The target was the (3R)-hydroxyacyl-ACP dehydratase subunit HadB from Roseovarius indicus.

Target sequence: MSHEPITWGPLRLEDFVRYAGASGDFNPLHYDRDHAQGAGMPDVIAQGMFSMGLLASSLETWFGTGRVSELSVRFRAPAFVGDSLVARVEEAGDGRVSVTLKRDDTEIVSGRAVIGAKRDG

Starting minibinder: MKDKAFSKLYGFEVDIPNAKDIEVTIKVDDKKNTLSYTINYIDEDDEKETIELKVTNFKGKLPDKPVVTVEGAALSDKEIKSITKRFKKVVDNL

The predicted pose of the binder on its target:
Amino acid sequence: MSHEPITWGPLRLEDFVRYAGASGDFNPLHYDRDHAQGAGMPDVIAQGMFSMGLLASSLETWFGTGRVSELSVRFRAPAFVGDSLVARVEEAGDGRVSVTLKRDDTEIVSGRAVIGAKRDG
Amino acid sequence: MKDKAFSKLYGFEVDIPNAKDIEVTIKVDDKKNTLSYTINYIDEDDEKETIELKVTNFKGKLPDKPVVTVEGAALSDKEIKSITKRFKKVVDNL
């Protein structure tokens, strides 16, 4: 089955707030802009875990809620306010997939996931 | 339900100063009834290290009273206690 790339963004500060609200968890990322800017950035950037969340959401769209049993990521580059990020997936067999989140040619997050069988219940 | 637990963990961070090649894995293991948050990294001495945070009573969803563990060979007892307290607080508020 073909899985079309998913575009996220352009990223806005409100997207970090909206993500936190959708998860129901008010971690420092969604209310502590000074924390993100304290790293010396000229503008608000997505924390790596926000970007991991975009990949997780993309996987649920492609494969269904509750089907992702494992997601492993490496953080390659920061994403900035204003970025448009494209999530892509490639199947590697046996329920394994490779996933990327890119701004143009720049890899922001790369990873792999395991898509589980439908729940036995 | 798995989705909800995954989403809330994306807001949890463990500070590892001077860590390189950080890889984060979030995994549900239905055979072991665990939800794990694993951090693999390279330390200042170029050694591979792992920190593993788990909810050990995760039966396809977060239980009402989560039981958590934190392990890491490079962590002191004080660090393990500190990370465990923070992780438990996050998990309890899910």

Every structure and effect described here was computed, not measured.

The first candidate was F6I+Y10A, in the binder's first helix. Phe6 had grazed target Val68 and Ser69, and Tyr10 had rested on target Met52, Gly53 and Ala56. With these substitutions, predicted affinity held about steady, and the starting design remained the reference. Ile6 packed against target Val68, Ser69 and Leu71, while Ala10 kept only Met52. Either the tyrosine ring mattered little or the isoleucine made up for it.

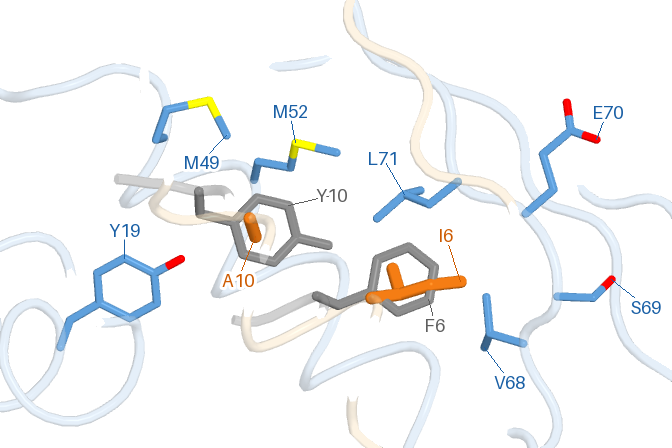
F6I+Y10A near target Met52, Val68, Ser69 and Leu71, with old side chains gray, new ones orange and target residues blue. These views use one predicted model apiece and draw its polar contacts as dashes; only those that persist from model to model count as bonds in the text.

T25Y+Y37M altered the binder's strands, where Thr25 had touched target Glu70 and hydrogen-bonded to Ser72, and Tyr37 had leaned on target Met49. This variant was predicted to be a far weaker binder than the reference. Tyr25 bonded to target Glu70 instead of Ser72, and Met37 hardly reached target Met49. The lost bond, the looser packing or both could have been responsible.

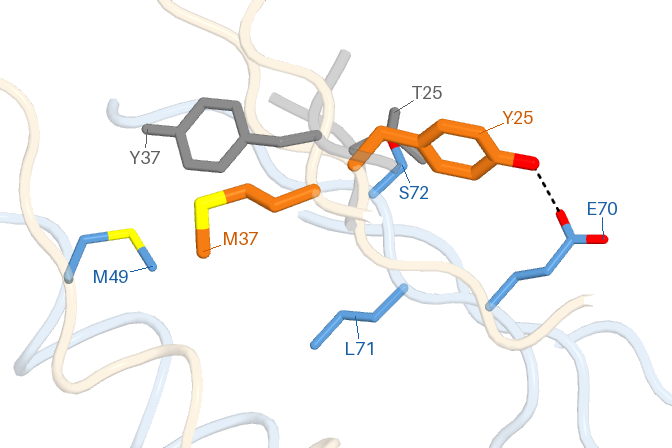
T25Y+Y37M with target Met49, Glu70 and Ser72.

K27P+V28R replaced Lys27, which lay against target Glu70, and Val28, whose backbone paired with that of target Ser69. Relative to the reference, it seemed in the prediction to strongly disfavor complex formation. The binder could not be placed reliably, so its new contacts were unknown. Proline lacks a backbone NH and may have disrupted the strand, though the arginine could not be excluded.

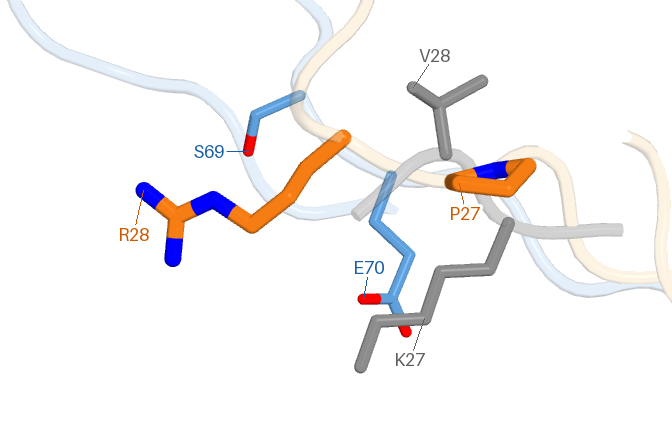
K27P+V28R with target Ser69 and Glu70.

E23M+I26V changed the same strand. Glu23 had made a hydrogen bond to target Ser72 and a salt bridge to Arg74, while Ile26 had touched target Met52 and paired with the Leu71 backbone. Under these substitutions, modelled binding was essentially unaffected, and the reference stayed. Met23 lost the polar links but still lay along target Arg74, and Val26 kept the isoleucine's contacts. New contacts elsewhere, including binder Val90 on target Ser23, may have offset any loss.

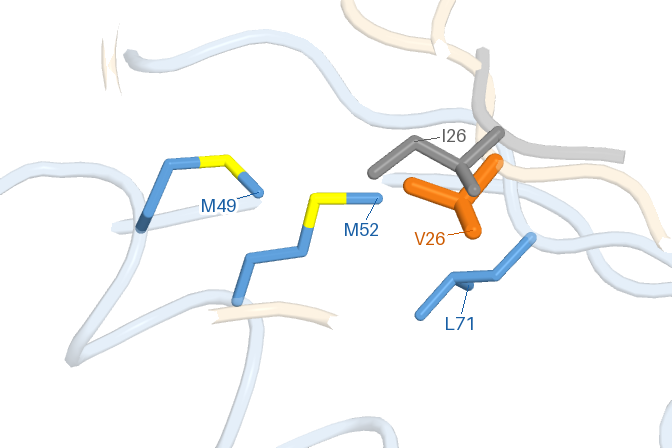
I26V with target Met49, Met52 and Leu71.

Y10A+K65S removed the ring that covered target Met52, Gly53 and Ala56, along with a loop lysine that had no lasting target contact. Interaction with the target was expected to be about the same, and the pair was not kept. Ala10 again touched only target Met52, Ser65 stayed free, and binder Phe6 and Asp30 gained contacts with target Leu71 and Arg119, respectively. The ring appeared to be dispensable.

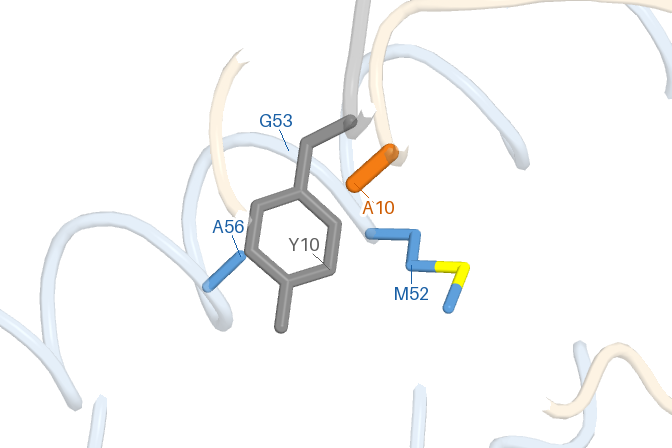
Y10A with target Met52, Gly53 and Ala56, the old binder overlaid on the new pose.

M1S+S7E changed the binder's first residue and a helix serine, neither in steady contact with the target. Introducing the pair raised predicted affinity, and this candidate became the reference. Ser1 merely brushed target Gly121, and Glu7 sat near the like charge of target Glu60. These contacts did not explain the gain.

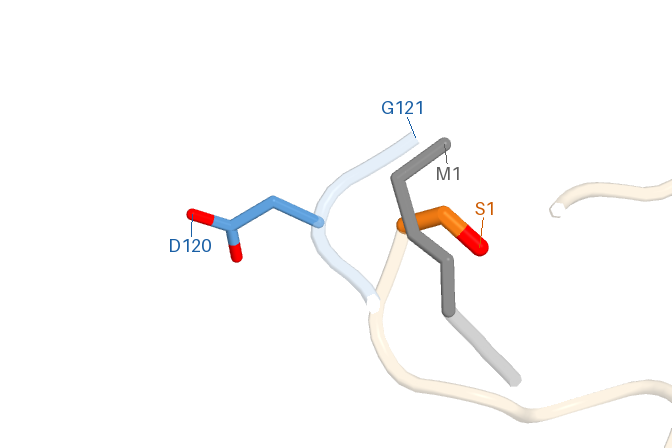
M1S with target Asp120 and Gly121, the old binder overlaid on the new pose.

Y10A+T25I was made on this new reference, where Tyr10 also reached target Leu71 and made a backbone hydrogen bond to Tyr19, and binder Thr25 still bonded to target Ser72. With the binder so modified, computed affinity fell. Ala10 retained only target Met52, while Ile25 packed against target Glu70 and Ser72 without the hydrogen bond. Since Y10A had been tolerated earlier, the missing threonine hydroxyl was the likelier cause.

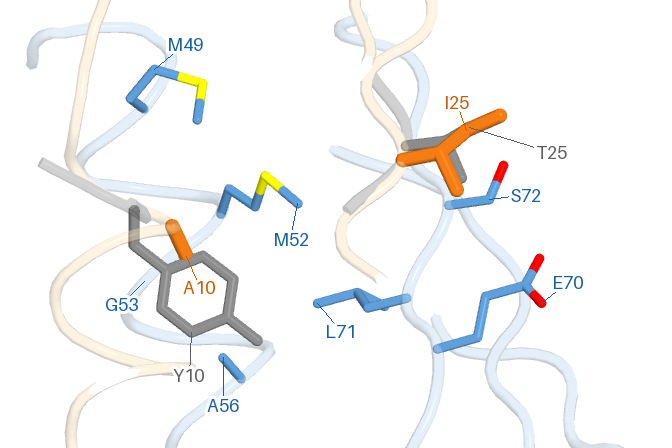
Y10A+T25I with target Met52, Ala56, Glu70 and Ser72.

E23Q+V28L replaced the glutamate bridging to target Arg74 and the valine that paired with target Ser69 and touched Arg119. The variant was predicted to bind much like the reference, which was retained. Gln23 hydrogen-bonded to target Ser72 and Arg74, and Leu28 preserved the valine's contacts. A neutral amide could apparently stand in for the charge.

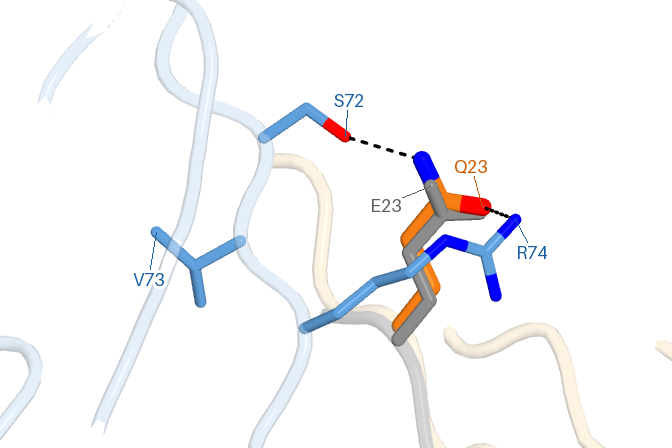
E23Q with target Ser72, Val73 and Arg74.

K8R+F12T changed Lys8, which had bonded to the backbone of target Ala22, and Phe12, which had skimmed target Tyr19 and Met49. Compared with the reference, the pair seemed to disfavor the modelled complex. Neither new residue held a target contact, and binder Tyr10 lost touch with target Leu71. The helix and following loop may have been less well seated.

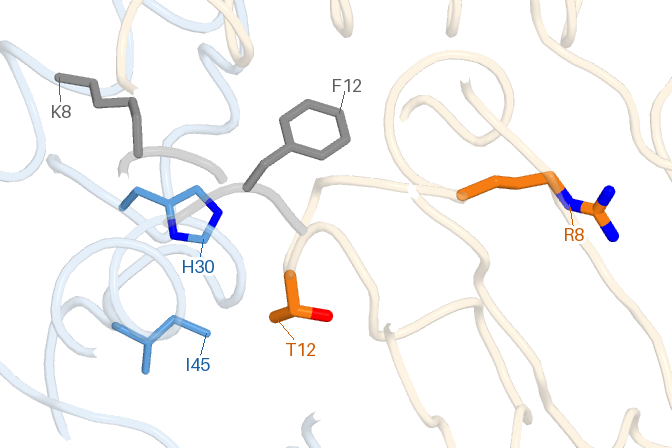
K8R+F12T with target His30 and Ile45, the old binder overlaid on the new pose.

In I22Q+I26L, the old Ile22 had met target Phe75 through both packing and backbone pairing, and binder Ile26 had engaged target Met52 and Leu71. Under this pair, predicted binding was far worse. Gln22 lost the backbone bond and only grazed target Val73, Arg74 and Phe75. Leu26 kept its contacts, but binder Tyr10 came away from target Met52 and Leu71, and binder Val24 from target Met49. A polar residue beside the phenyl ring probably loosened the strand's end, though leucine's different shape may have contributed.

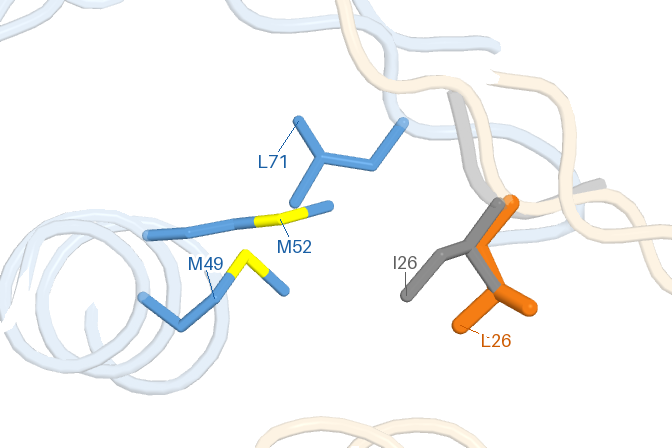
I26L with target Met49, Met52 and Leu71.

Y10G+G11K altered helix neighbors whose backbones both bonded to target Tyr19, with the binder's tyrosine also covering the patch around target Met52. Under this variant, interaction was expected to be disfavored. Neither Gly10 nor Lys11 kept a stable target contact. Glycine may have made the helix too flexible, or lysine may have suited the nearby surface poorly.

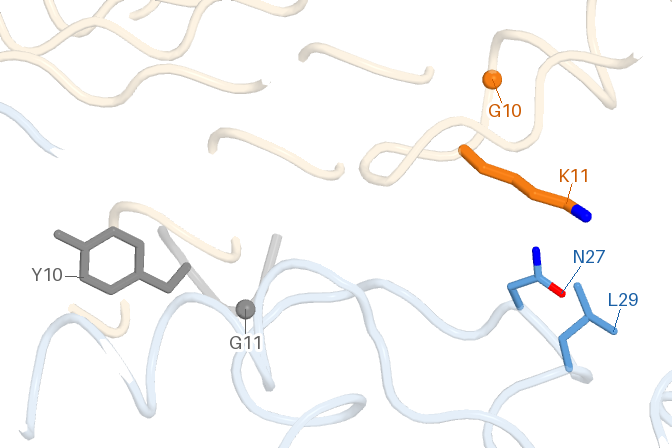
Y10G+G11K with target Asn27 and Leu29, the old binder overlaid on the new pose.

F6V+K27R replaced Phe6, now lying across target Val68, Ser69 and Glu70, and binder Lys27, which also touched Glu70. Introducing them left predicted affinity about level, and the reference stood. Val6 only brushed target Arg119, whereas Arg27 formed a salt bridge with target Glu70, as did binder Glu23 with target Arg112. Charge pairing may have balanced the lost packing.

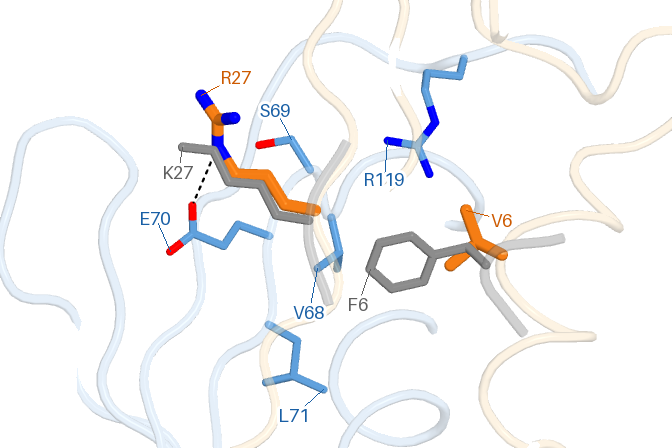
F6V+K27R with target Val68, Ser69, Glu70 and Arg119.

T25V+K27R exchanged the threonine bonded to target Ser72 and the lysine resting on target Glu70. Through these substitutions, the binder's computed affinity dropped. Arg27 again made its salt bridge, and Val25 kept the packing but not the hydrogen bond. Valine resembles threonine in shape but lacks its hydroxyl, which again pointed to that group.

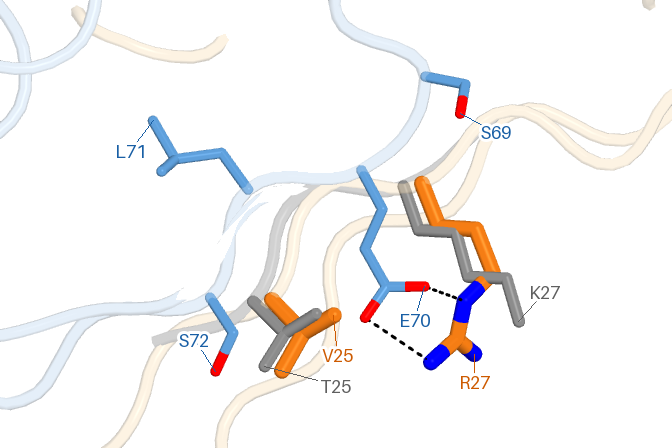
T25V+K27R with target Glu70, Leu71 and Ser72.

D15S+K27R combined the same lysine substitution beside target Glu70 with one at binder Asp15, a loop residue in faint contact with target Asn27. In predicted binding, the variant was little different from the reference and was not carried forward. Ser15 had no steady partner, and Arg27 bridged to target Glu70 once more. That bridge seemed to add little, perhaps because water competes for surface charges.

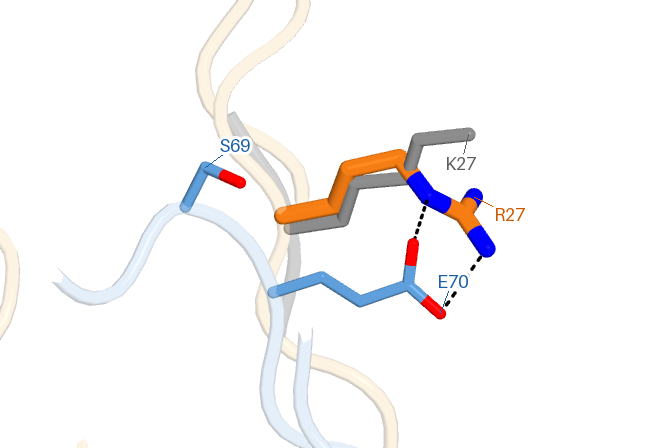
K27R with target Ser69 and Glu70.

K4H+G11L replaced Lys4, which had no regular target contact, and Gly11, whose backbone bonded to target Tyr19. Relative to the reference, the pair was predicted to favor complex formation, and it was adopted as the new reference. Leu11 settled against target Tyr19 and Ala22, while His4 lightly touched target Thr65 and Gly66. Added hydrophobic packing was a plausible reason, although neither substitution was tested alone.

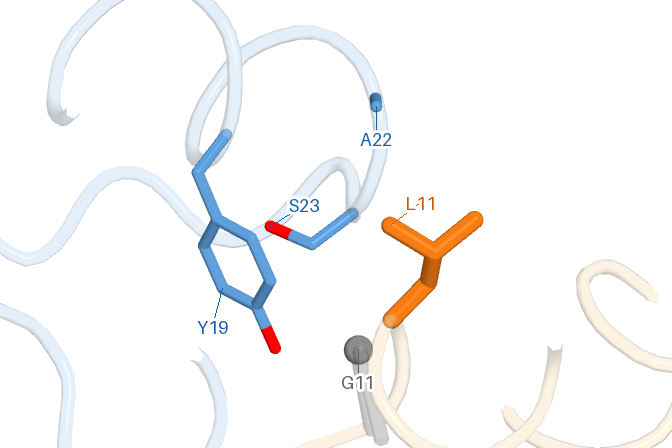
G11L with target Tyr19, Ala22 and Ser23.

A5I+Y10S changed Ala5, which had no steady target partner, and Tyr10, which bonded to target Tyr19 and covered Met52, Gly53, Ala56 and Leu71. Under these substitutions, modelled binding was better, and the candidate became the reference. Ile5 made no lasting contact, and Ser10 kept only the backbone bond. Binder Glu7 now packed against target Ala56 and Ser57 and hydrogen-bonded to the latter, while binder Glu13 left target Met49. Removing the ring may have let the helix reseat, though Ile5 could have helped indirectly.

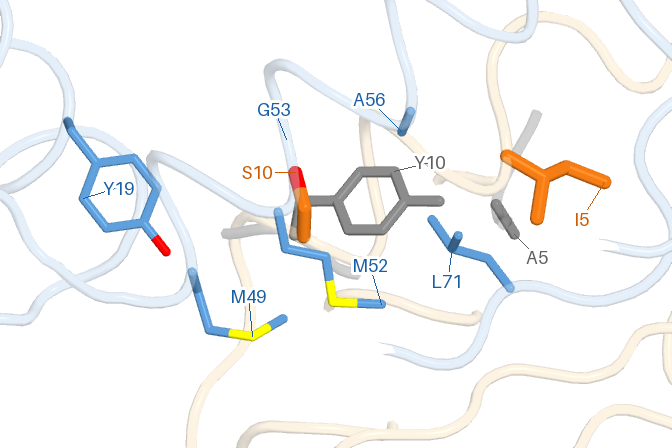
A5I+Y10S with target Tyr19, Met52, Gly53, Ala56 and Leu71.

The best design overall therefore carried M1S+K4H+A5I+S7E+Y10S+G11L. It was predicted to bind far better than the start, and its interface was modelled with confidence.

Final sequence: SKDHIFEKLSLFEVDIPNAKDIEVTIKVDDKKNTLSYTINYIDEDDEKETIELKVTNFKGKLPDKPVVTVEGAALSDKEIKSITKRFKKVVDNL

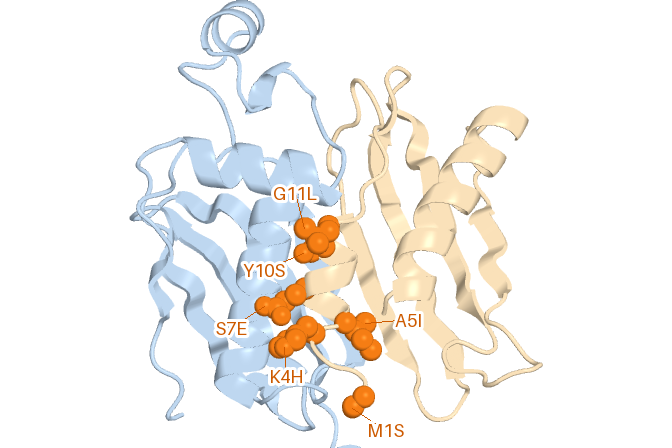
The final complex, with the target pale blue, the binder pale orange and side chains that differ from the start as orange spheres.

The predictions favored a binder that paired its backbone with the target's strand, joining binder Ile22, Val24, Ile26 and Val28 to target Phe75, Val73, Leu71 and Ser69, respectively. They favored branched hydrophobic side chains at binder positions 22, 24 and 26 against target Phe75, Met49 and Met52, with binder Tyr37 also on Met49. Threonine was preferred at 25, where every replacement lost the bond to target Ser72 and came in a poorer candidate. Binder positions 6, 23 and 27 were more permissive, and an extra salt bridge brought no evident gain.

In the binder's helix, the favored combination was a small serine at 10, a leucine at 11 on target Tyr19 and Ala22, and a glutamate at 7 reaching target Ser57, with nearby binder His4 bonding to target Glu60. The changes to avoid, each seen only alongside another substitution, were glutamine at 22, proline at 27, loss of Thr25, and the pairs Y10G+G11K and K8R+F12T.